Scientist: What surface does this 73-residue minibinder cover on its target, a VOC domain-containing protein?

The target sequence is: MKIDHIDHIVITVNDIEKTIQFYTTVLGMEATVFGENRSALTFGNQKINLHQKGREFEPKAKKPTCGSEDLCFIVSTEIESIKIELENKGIDIVTGIVHRTGAIGKIRSIYIRDPDQNLIELSNYE

The starting binder is: LDPALRGLSPRQLRIALRIGNRFAKNGIPAAIRITLGDRTFYFDAKAAKWLPNEDAYRAANRRRQRERAARNQ

Predicted starting complex, target first:
């Protein structure tokens, strides 16, 4: 067996529409609906599927939990520009700009929260 | 029948319209992509209008991004 990459993840949220509004307006992701009622956020060649808390589709995580996600996105926008953009949008910065270790090298990162208090790291590779 | 929805079965059409109404009602400030079977459709949720193709979808989302940037949230 040889895994190439993560195709998608599933997160469980309290309010799908609020999540979509945040990820489209703040992070510039695209919203997609597939099947009859399944929502996703797409970016690049990847996606985040959304499950409504208490109405998750099967099969599902053993303990689907709002606010349990800790995700790092590599962004093409320069990190100081990202900081200004977030501040202009009134988004609280949890911490940043800071140095961290990414999967293939060192990164500079800013941390924010989404509507369910998931941790979102936005990073440039050095 | 909106030309963007041409060729859908009656069931698929009801599903597409339900999705569009849901996103327009909730004030989603973006155009969305909807996939039903092997068909892909585009709906501008802010304008509550079906879009004819992917180019129109891309243009609508670029315009929405510019509008948000201009409002300076």
């Amino acid at each position: 067996m040889k895994i190439d990459h993560i195709d998608h993840i599933v997160i469980t949220v309290n309010d799908i529409e609020k999540t979509i509004q945040f990820y489209t307006t703040v992070l510039g992701m695209e919203a997609t609906v597939f099947g009859e009622n399944r929502s996703a956020l797409t970016f690049g060649n990847q996606k985040i599927n959304l499950h409504q808390k208490g109405r998750e589709f099967e099969p599902k995580a053993k303990k689907p939990t709002c606010g349990s996600e800790d995700l790092c996105f590599i962004v093409s926008t320069e990190i100081e520009s990202i900081k200004i953009e977030l501040e202009n949008k009134g988004i609280d910065i949890v911490t940043g700009i800071v140095h961290r270790t990414g999967a293939i090298g060192k990164i500079r990162s800013i941390y924010i929260r989404d509507p369910d208090q998931n941790l979102i790291e936005l990073s440039n590779y050095e | 029948l909106d030309p963007a929805l041409r060729g859908l079965s009656p069931r698929q059409l009801r599903i597409a319209l339900r999705i569009g109404n849901r996103f327009a009602k909730n004030g989603i400030p973006a155009a969305i992509r909807i996939t039903l079977g092997d068909r892909t459709f585009y709906f501008d949720a802010k304008a509550a209008k079906w879009l004819p193709n992917e180019d129109a979808y891309r243009a609508a989302n670029r315009r929405r991004q510019r509008e948000r940037a201009a409002r300076n949230q």

Colleague: It lies across a helix and the edge of a strand, where hydrophobic side chains sit among acidic ones. The structures and binding effects here are all computed, not measured.

Scientist: The first round is R22G+N26I, in the binder's first helix. R22 forms a salt bridge with target E17, and N26 rests against it. What happens?

Colleague: Predicted binding is weaker, so the start remains the parent sequence. No reliable pose emerges. Glycine may loosen the helix as well as remove a charge, but either substitution could be responsible.

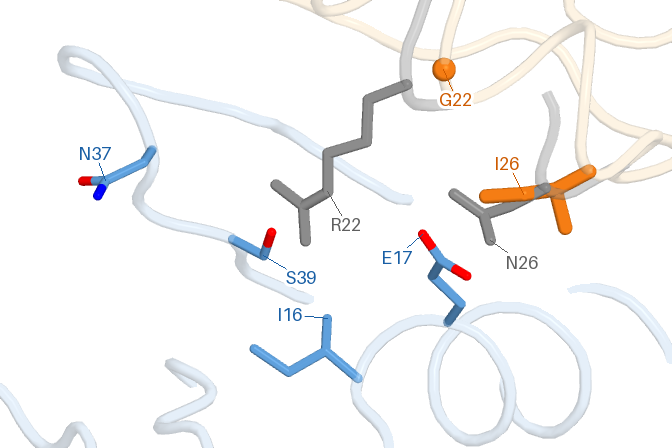
R22G+N26I near target E17 and N37, with old side chains gray, new ones orange and target residues blue. These views use one predicted model apiece and draw its polar contacts as dashes; only those that persist from model to model count as bonds in the text.

Scientist: And I34R? This isoleucine, in the binder's first strand, only grazes target V33.

Colleague: Predicted binding is far weaker, with no dependable placement. So slight a contact doesn't explain that; perhaps isoleucine supports the binder's own fold.

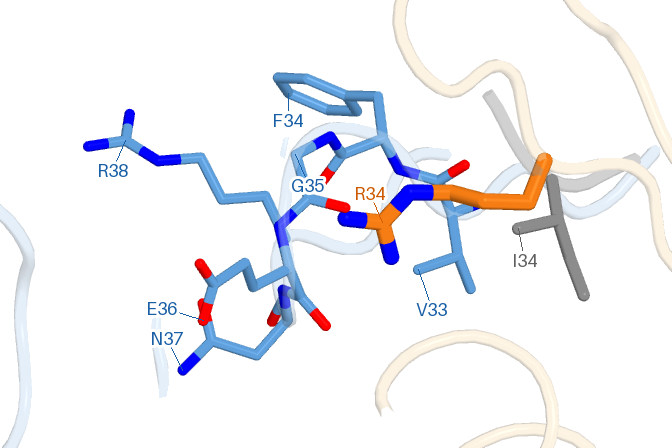
I34R, laid onto the parent sequence's pose, near target V33 and F34.

Scientist: What about I32E+N72H? I32, in that strand, sits against target A31, while N72, in the binder's second helix, brushes target N88.

Colleague: The pair makes predicted binding much weaker and leaves the pose uncertain. A charge beside a hydrophobic patch is a plausible cause, though histidine may contribute.

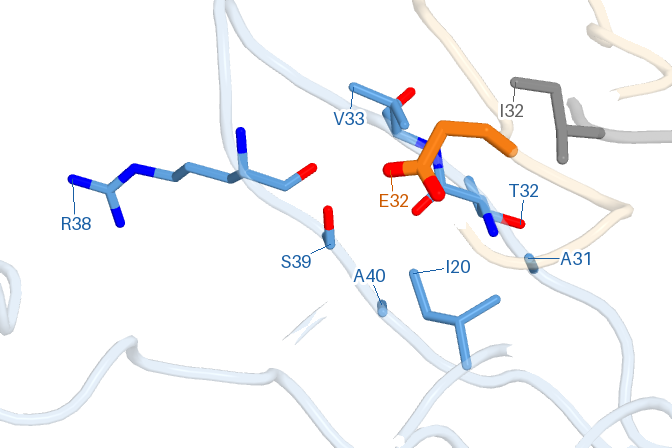
I32E, overlaid on the parent sequence's pose, near target I20, A31 and V33.

Scientist: In F23D+Q65R, the first helix's F23 lies against target I20 and V33, and the second helix's Q65 hardly reaches target G28. How does that fare?

Colleague: Far weaker binding is predicted, and the new contacts can't be assigned. Aspartate probably suits those hydrophobic neighbors poorly, although its effect isn't isolated.

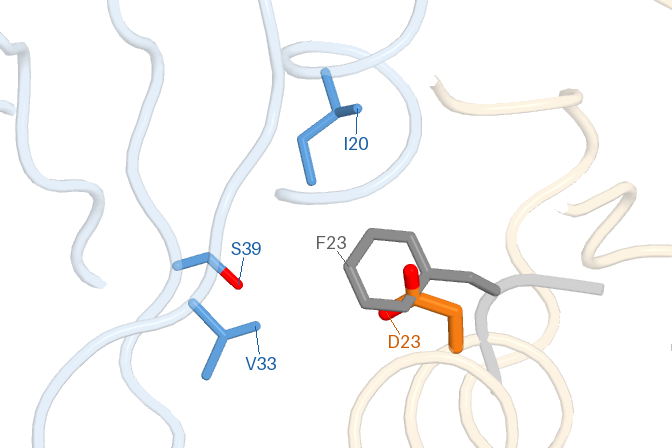
F23D beside target I20 and V33.

Scientist: L36Q replaces a strand leucine that skims target G35. What follows?

Colleague: Predicted binding is about the same, so the parent sequence stays. Glutamine hydrogen-bonds to the backbone of target G35, perhaps merely replacing a bond to water.

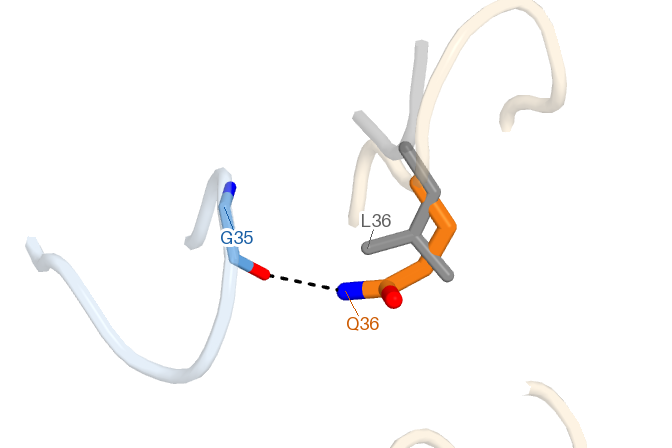
L36Q beside target G35.

Scientist: What of N26R+Y57F? N26 rests on target E17, while Y57, in the second helix, leans on target E30 and hydrogen-bonds to it.

Colleague: Predicted binding is stronger, and both substitutions enter the parent sequence. R26 keeps the packing and forms salt bridges with target D15 and E17; F57 stays against target E30 without the hydrogen bond. Binder F23, I28 and A30 also gain contact with target E17, Q21 and T24, respectively. Matching the acidic patch with a positive charge likely helps, but the credit can't be divided.

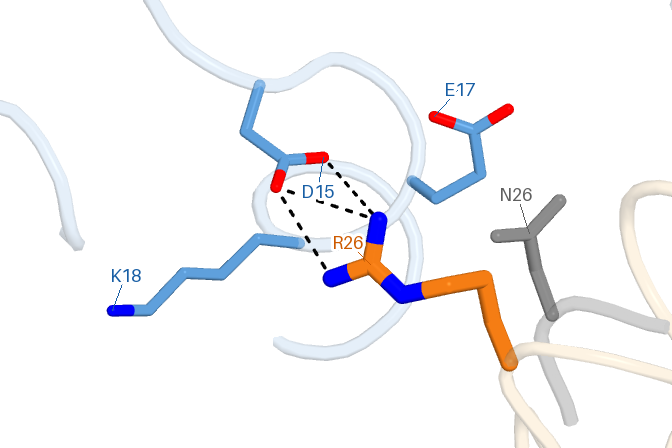
N26R near target D15, E17 and K18.

Scientist: Then F23D+R26I? F23 now touches target E17, I20 and V33, and R26 pairs with target D15 and E17.

Colleague: This gives far weaker predicted binding and no trustworthy pose. It presumably sacrifices both hydrophobic packing and charge pairing. Both variants containing F23D fare badly, though neither tests it alone.

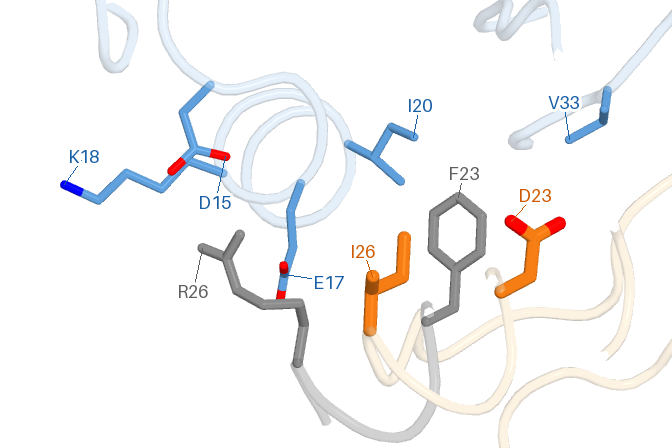
F23D+R26I near target D15, E17, I20 and V33.

Scientist: R64Y changes a second-helix arginine with no consistent target contact. What is the result?

Colleague: Predicted binding becomes far stronger, and Y64 is carried forward. The tyrosine only grazes target T25, but binder Q65 now packs against that threonine, while binder R68 hydrogen-bonds to it and reaches target V26. Binder A30 and N72 lose their packing against target T24 and N88. Tyrosine may help seat the helix, since its own contact hardly explains so large a gain.

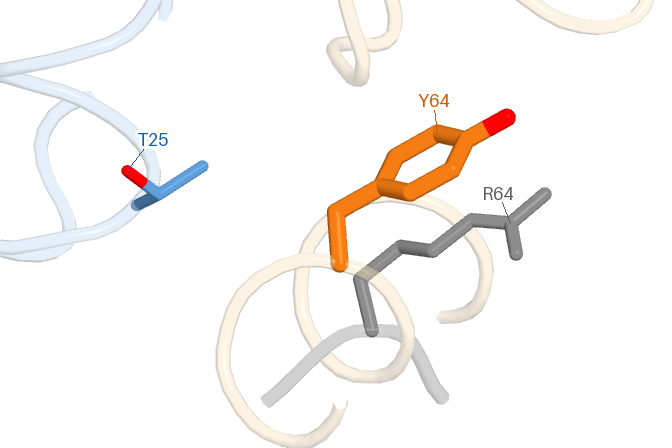
R64Y beside target T25.

Scientist: How about R68F? Besides its hydrogen bond to target T25, R68 lies against target T25, V26 and K89.

Colleague: There is little change in predicted binding, and R68 stays. Phenylalanine keeps the packing and adds target I91, while binder Q65 bonds to the backbone of target T24. These gains may offset arginine's lost hydrogen bond.

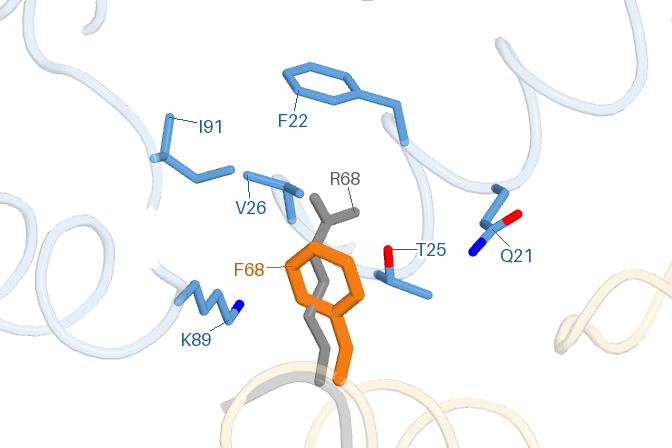
R68F among target T25, V26, K89 and I91.

Scientist: And F41V+R68L? R68 has those same contacts, while F41, in the binder's second strand, has no lasting contact with the target.

Colleague: Stronger binding is predicted, making this the parent sequence. L68 rests against target T25 and K89, binder Q65 bonds to the backbone of target T24, and V41 makes no regular contact. Leucine may fit better beside a lysine than a positive arginine does, yet uncharged phenylalanine brings no gain, so valine could be helping through the fold.

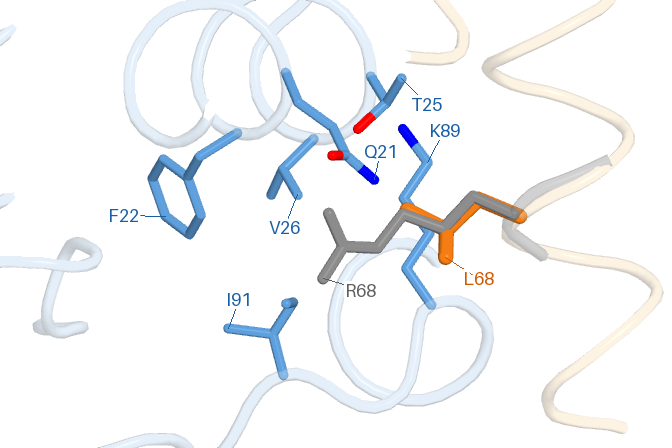
R68L among target T25, V26 and K89.

Scientist: What does I28R+Y64T do? I28, in a binder loop, covers target E17, I20 and Q21, and Y64 brushes target T25.

Colleague: It leaves predicted binding much weaker. R28 forms a salt bridge with target D15, hydrogen-bonds to target Q21 and touches target E17 and K18, but leaves target I20. T64 still grazes target T25. Binder N61 gains a bond to the backbone of target M29, while Q65 loses its bond to target T24. The new polar contacts apparently can't make up for losing the isoleucine, the tyrosine or both.

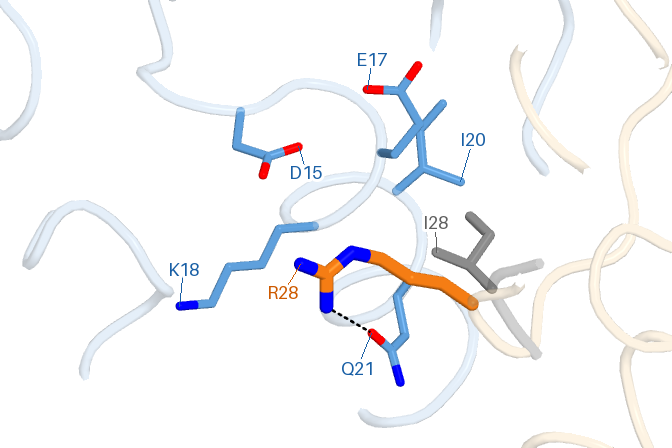
I28R near target D15, E17, I20 and Q21.

Scientist: In I19V+T35W, the first helix's I19 sits against target V33, and the strand's T35 hydrogen-bonds to that valine's backbone. What changes?

Colleague: Predicted binding holds roughly steady, and neither is kept. V19 still reaches target V33, while W35 preserves the backbone pairing and lies against target F34. That pairing needs no particular side chain, which may explain the tolerance.

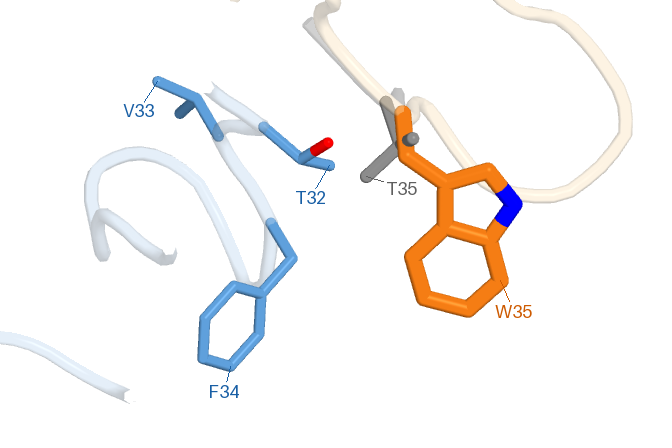
T35W alongside target T32, V33 and F34.

Scientist: What about R22K, where arginine has its salt bridge to target E17?

Colleague: Binding is predicted to be much the same, and R22 remains. Lysine scarcely touches target E17, and binder R26 loses its bridge to that glutamate too. Those salt bridges therefore seem dispensable, at least with positive charge still nearby.

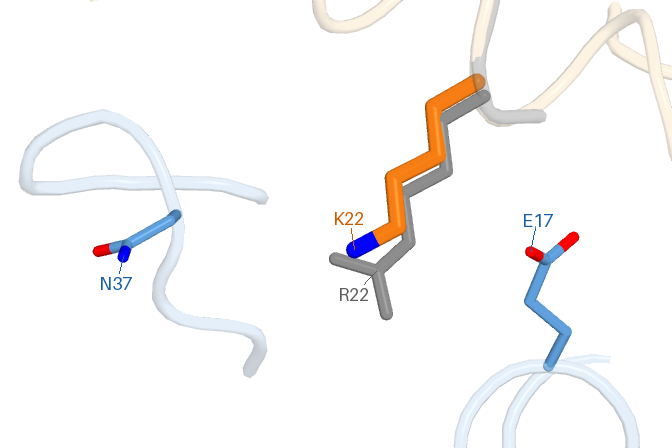
R22K near target E17 and N37.

Scientist: And F23Q+L68M? F23 covers target E17, I20 and V33, while L68 meets target T25 and K89.

Colleague: Predicted binding comes out weaker. Q23 only skims target E17 and V33, and binder R22 loses its salt bridge. M68 keeps leucine's contacts and adds target V26, while binder I19 and I32 gain contact with target E36 and V33. Losing the aromatic ring is the likelier cause, consistent with the aspartate variants.

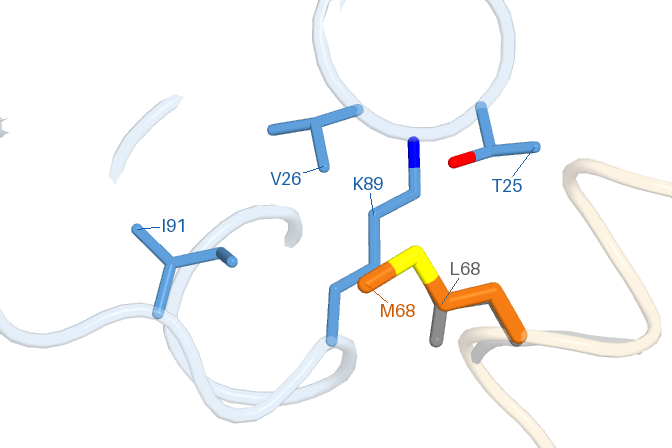
L68M among target T25, V26 and K89.

Scientist: R11H+F57M alters the first helix's R11, which forms a salt bridge with target E36, and F57, which rests on target E30. How does it compare?

Colleague: Predicted binding barely moves, so the parent sequence stands. H11 just brushes target E36, and M57 maintains the packing. Binder E54 comes near the like charge of target E30, and T35 loses a hydrogen bond to target V33. Neither the salt bridge nor the ring appears essential.

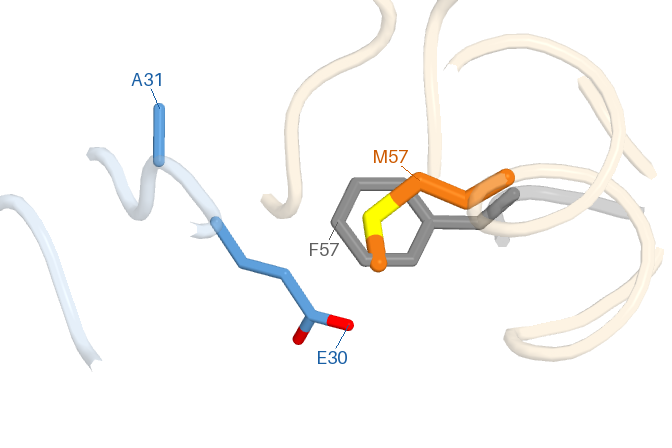
F57M beside target E30 and A31.

Scientist: What happens with P29D+L68F? The loop's P29 touches target Q21, and L68 lies on target T25 and K89.

Colleague: Predicted binding is essentially unchanged, and neither is adopted. D29 stays against target Q21 and hydrogen-bonds to it through its own backbone. F68 adds target V26 and I91, but binder N72 loses its bond to the backbone of target K89 and its contact with target G90. The gains and losses may cancel.

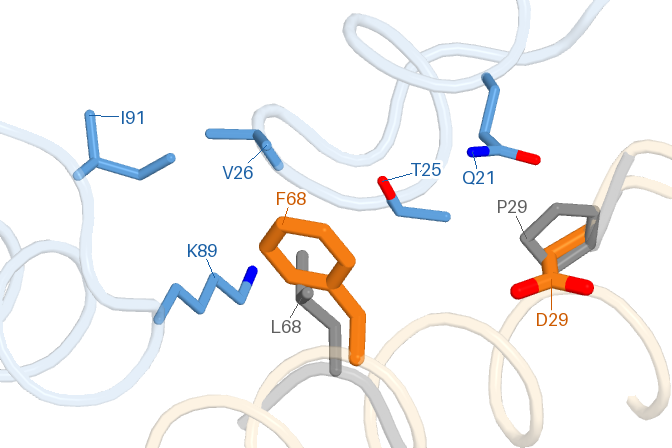
P29D+L68F near target Q21, T25, K89 and I91.

Scientist: Which design ranks best overall?

Colleague: The one carrying N26R+F41V+Y57F+R64Y+R68L, with far stronger predicted binding than the start. Its sequence is: LDPALRGLSPRQLRIALRIGNRFAKRGIPAAIRITLGDRTVYFDAKAAKWLPNEDAFRAANRRYQRELAARNQ

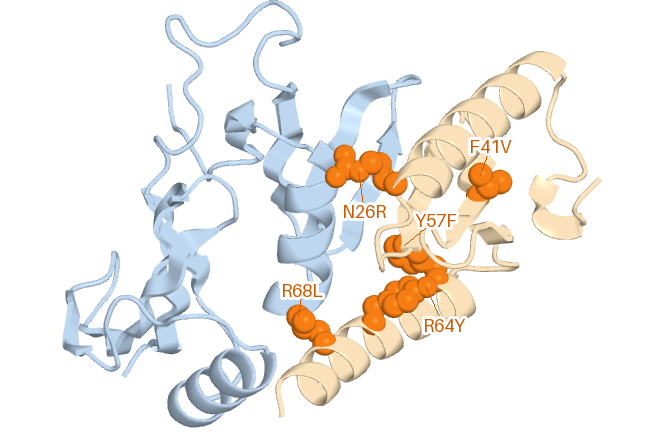
The whole final complex, with the target pale blue, the binder pale orange and side chains that differ from the start as orange spheres.

Scientist: So what does this target want from a binder?

Colleague: The predictions favor a hydrophobic center, with binder F23 and I28 over target I20, and binder I19 and F23 against target V33. Binder R33 and T35 pair backbones with the target strand. Around these, positive side chains meet acidic ones: binder R26 at target D15 and E17, and binder R33 and R58 at target E30. Near target T25, they favor tyrosine at binder position 64, the clearest single gain, and leucine at 68 in combination with valine at 41.

Binder positions 11, 19, 29, 35, 36 and 57 appear tolerant, and 22 accepts lysine. The predictions argue against arginine at 34 and, less certainly because the substitutions come in pairs, against polar residues at 23, charges at 28 or 32, glycine at 22 and isoleucine at 26. An added contact alone is no assurance of stronger predicted binding.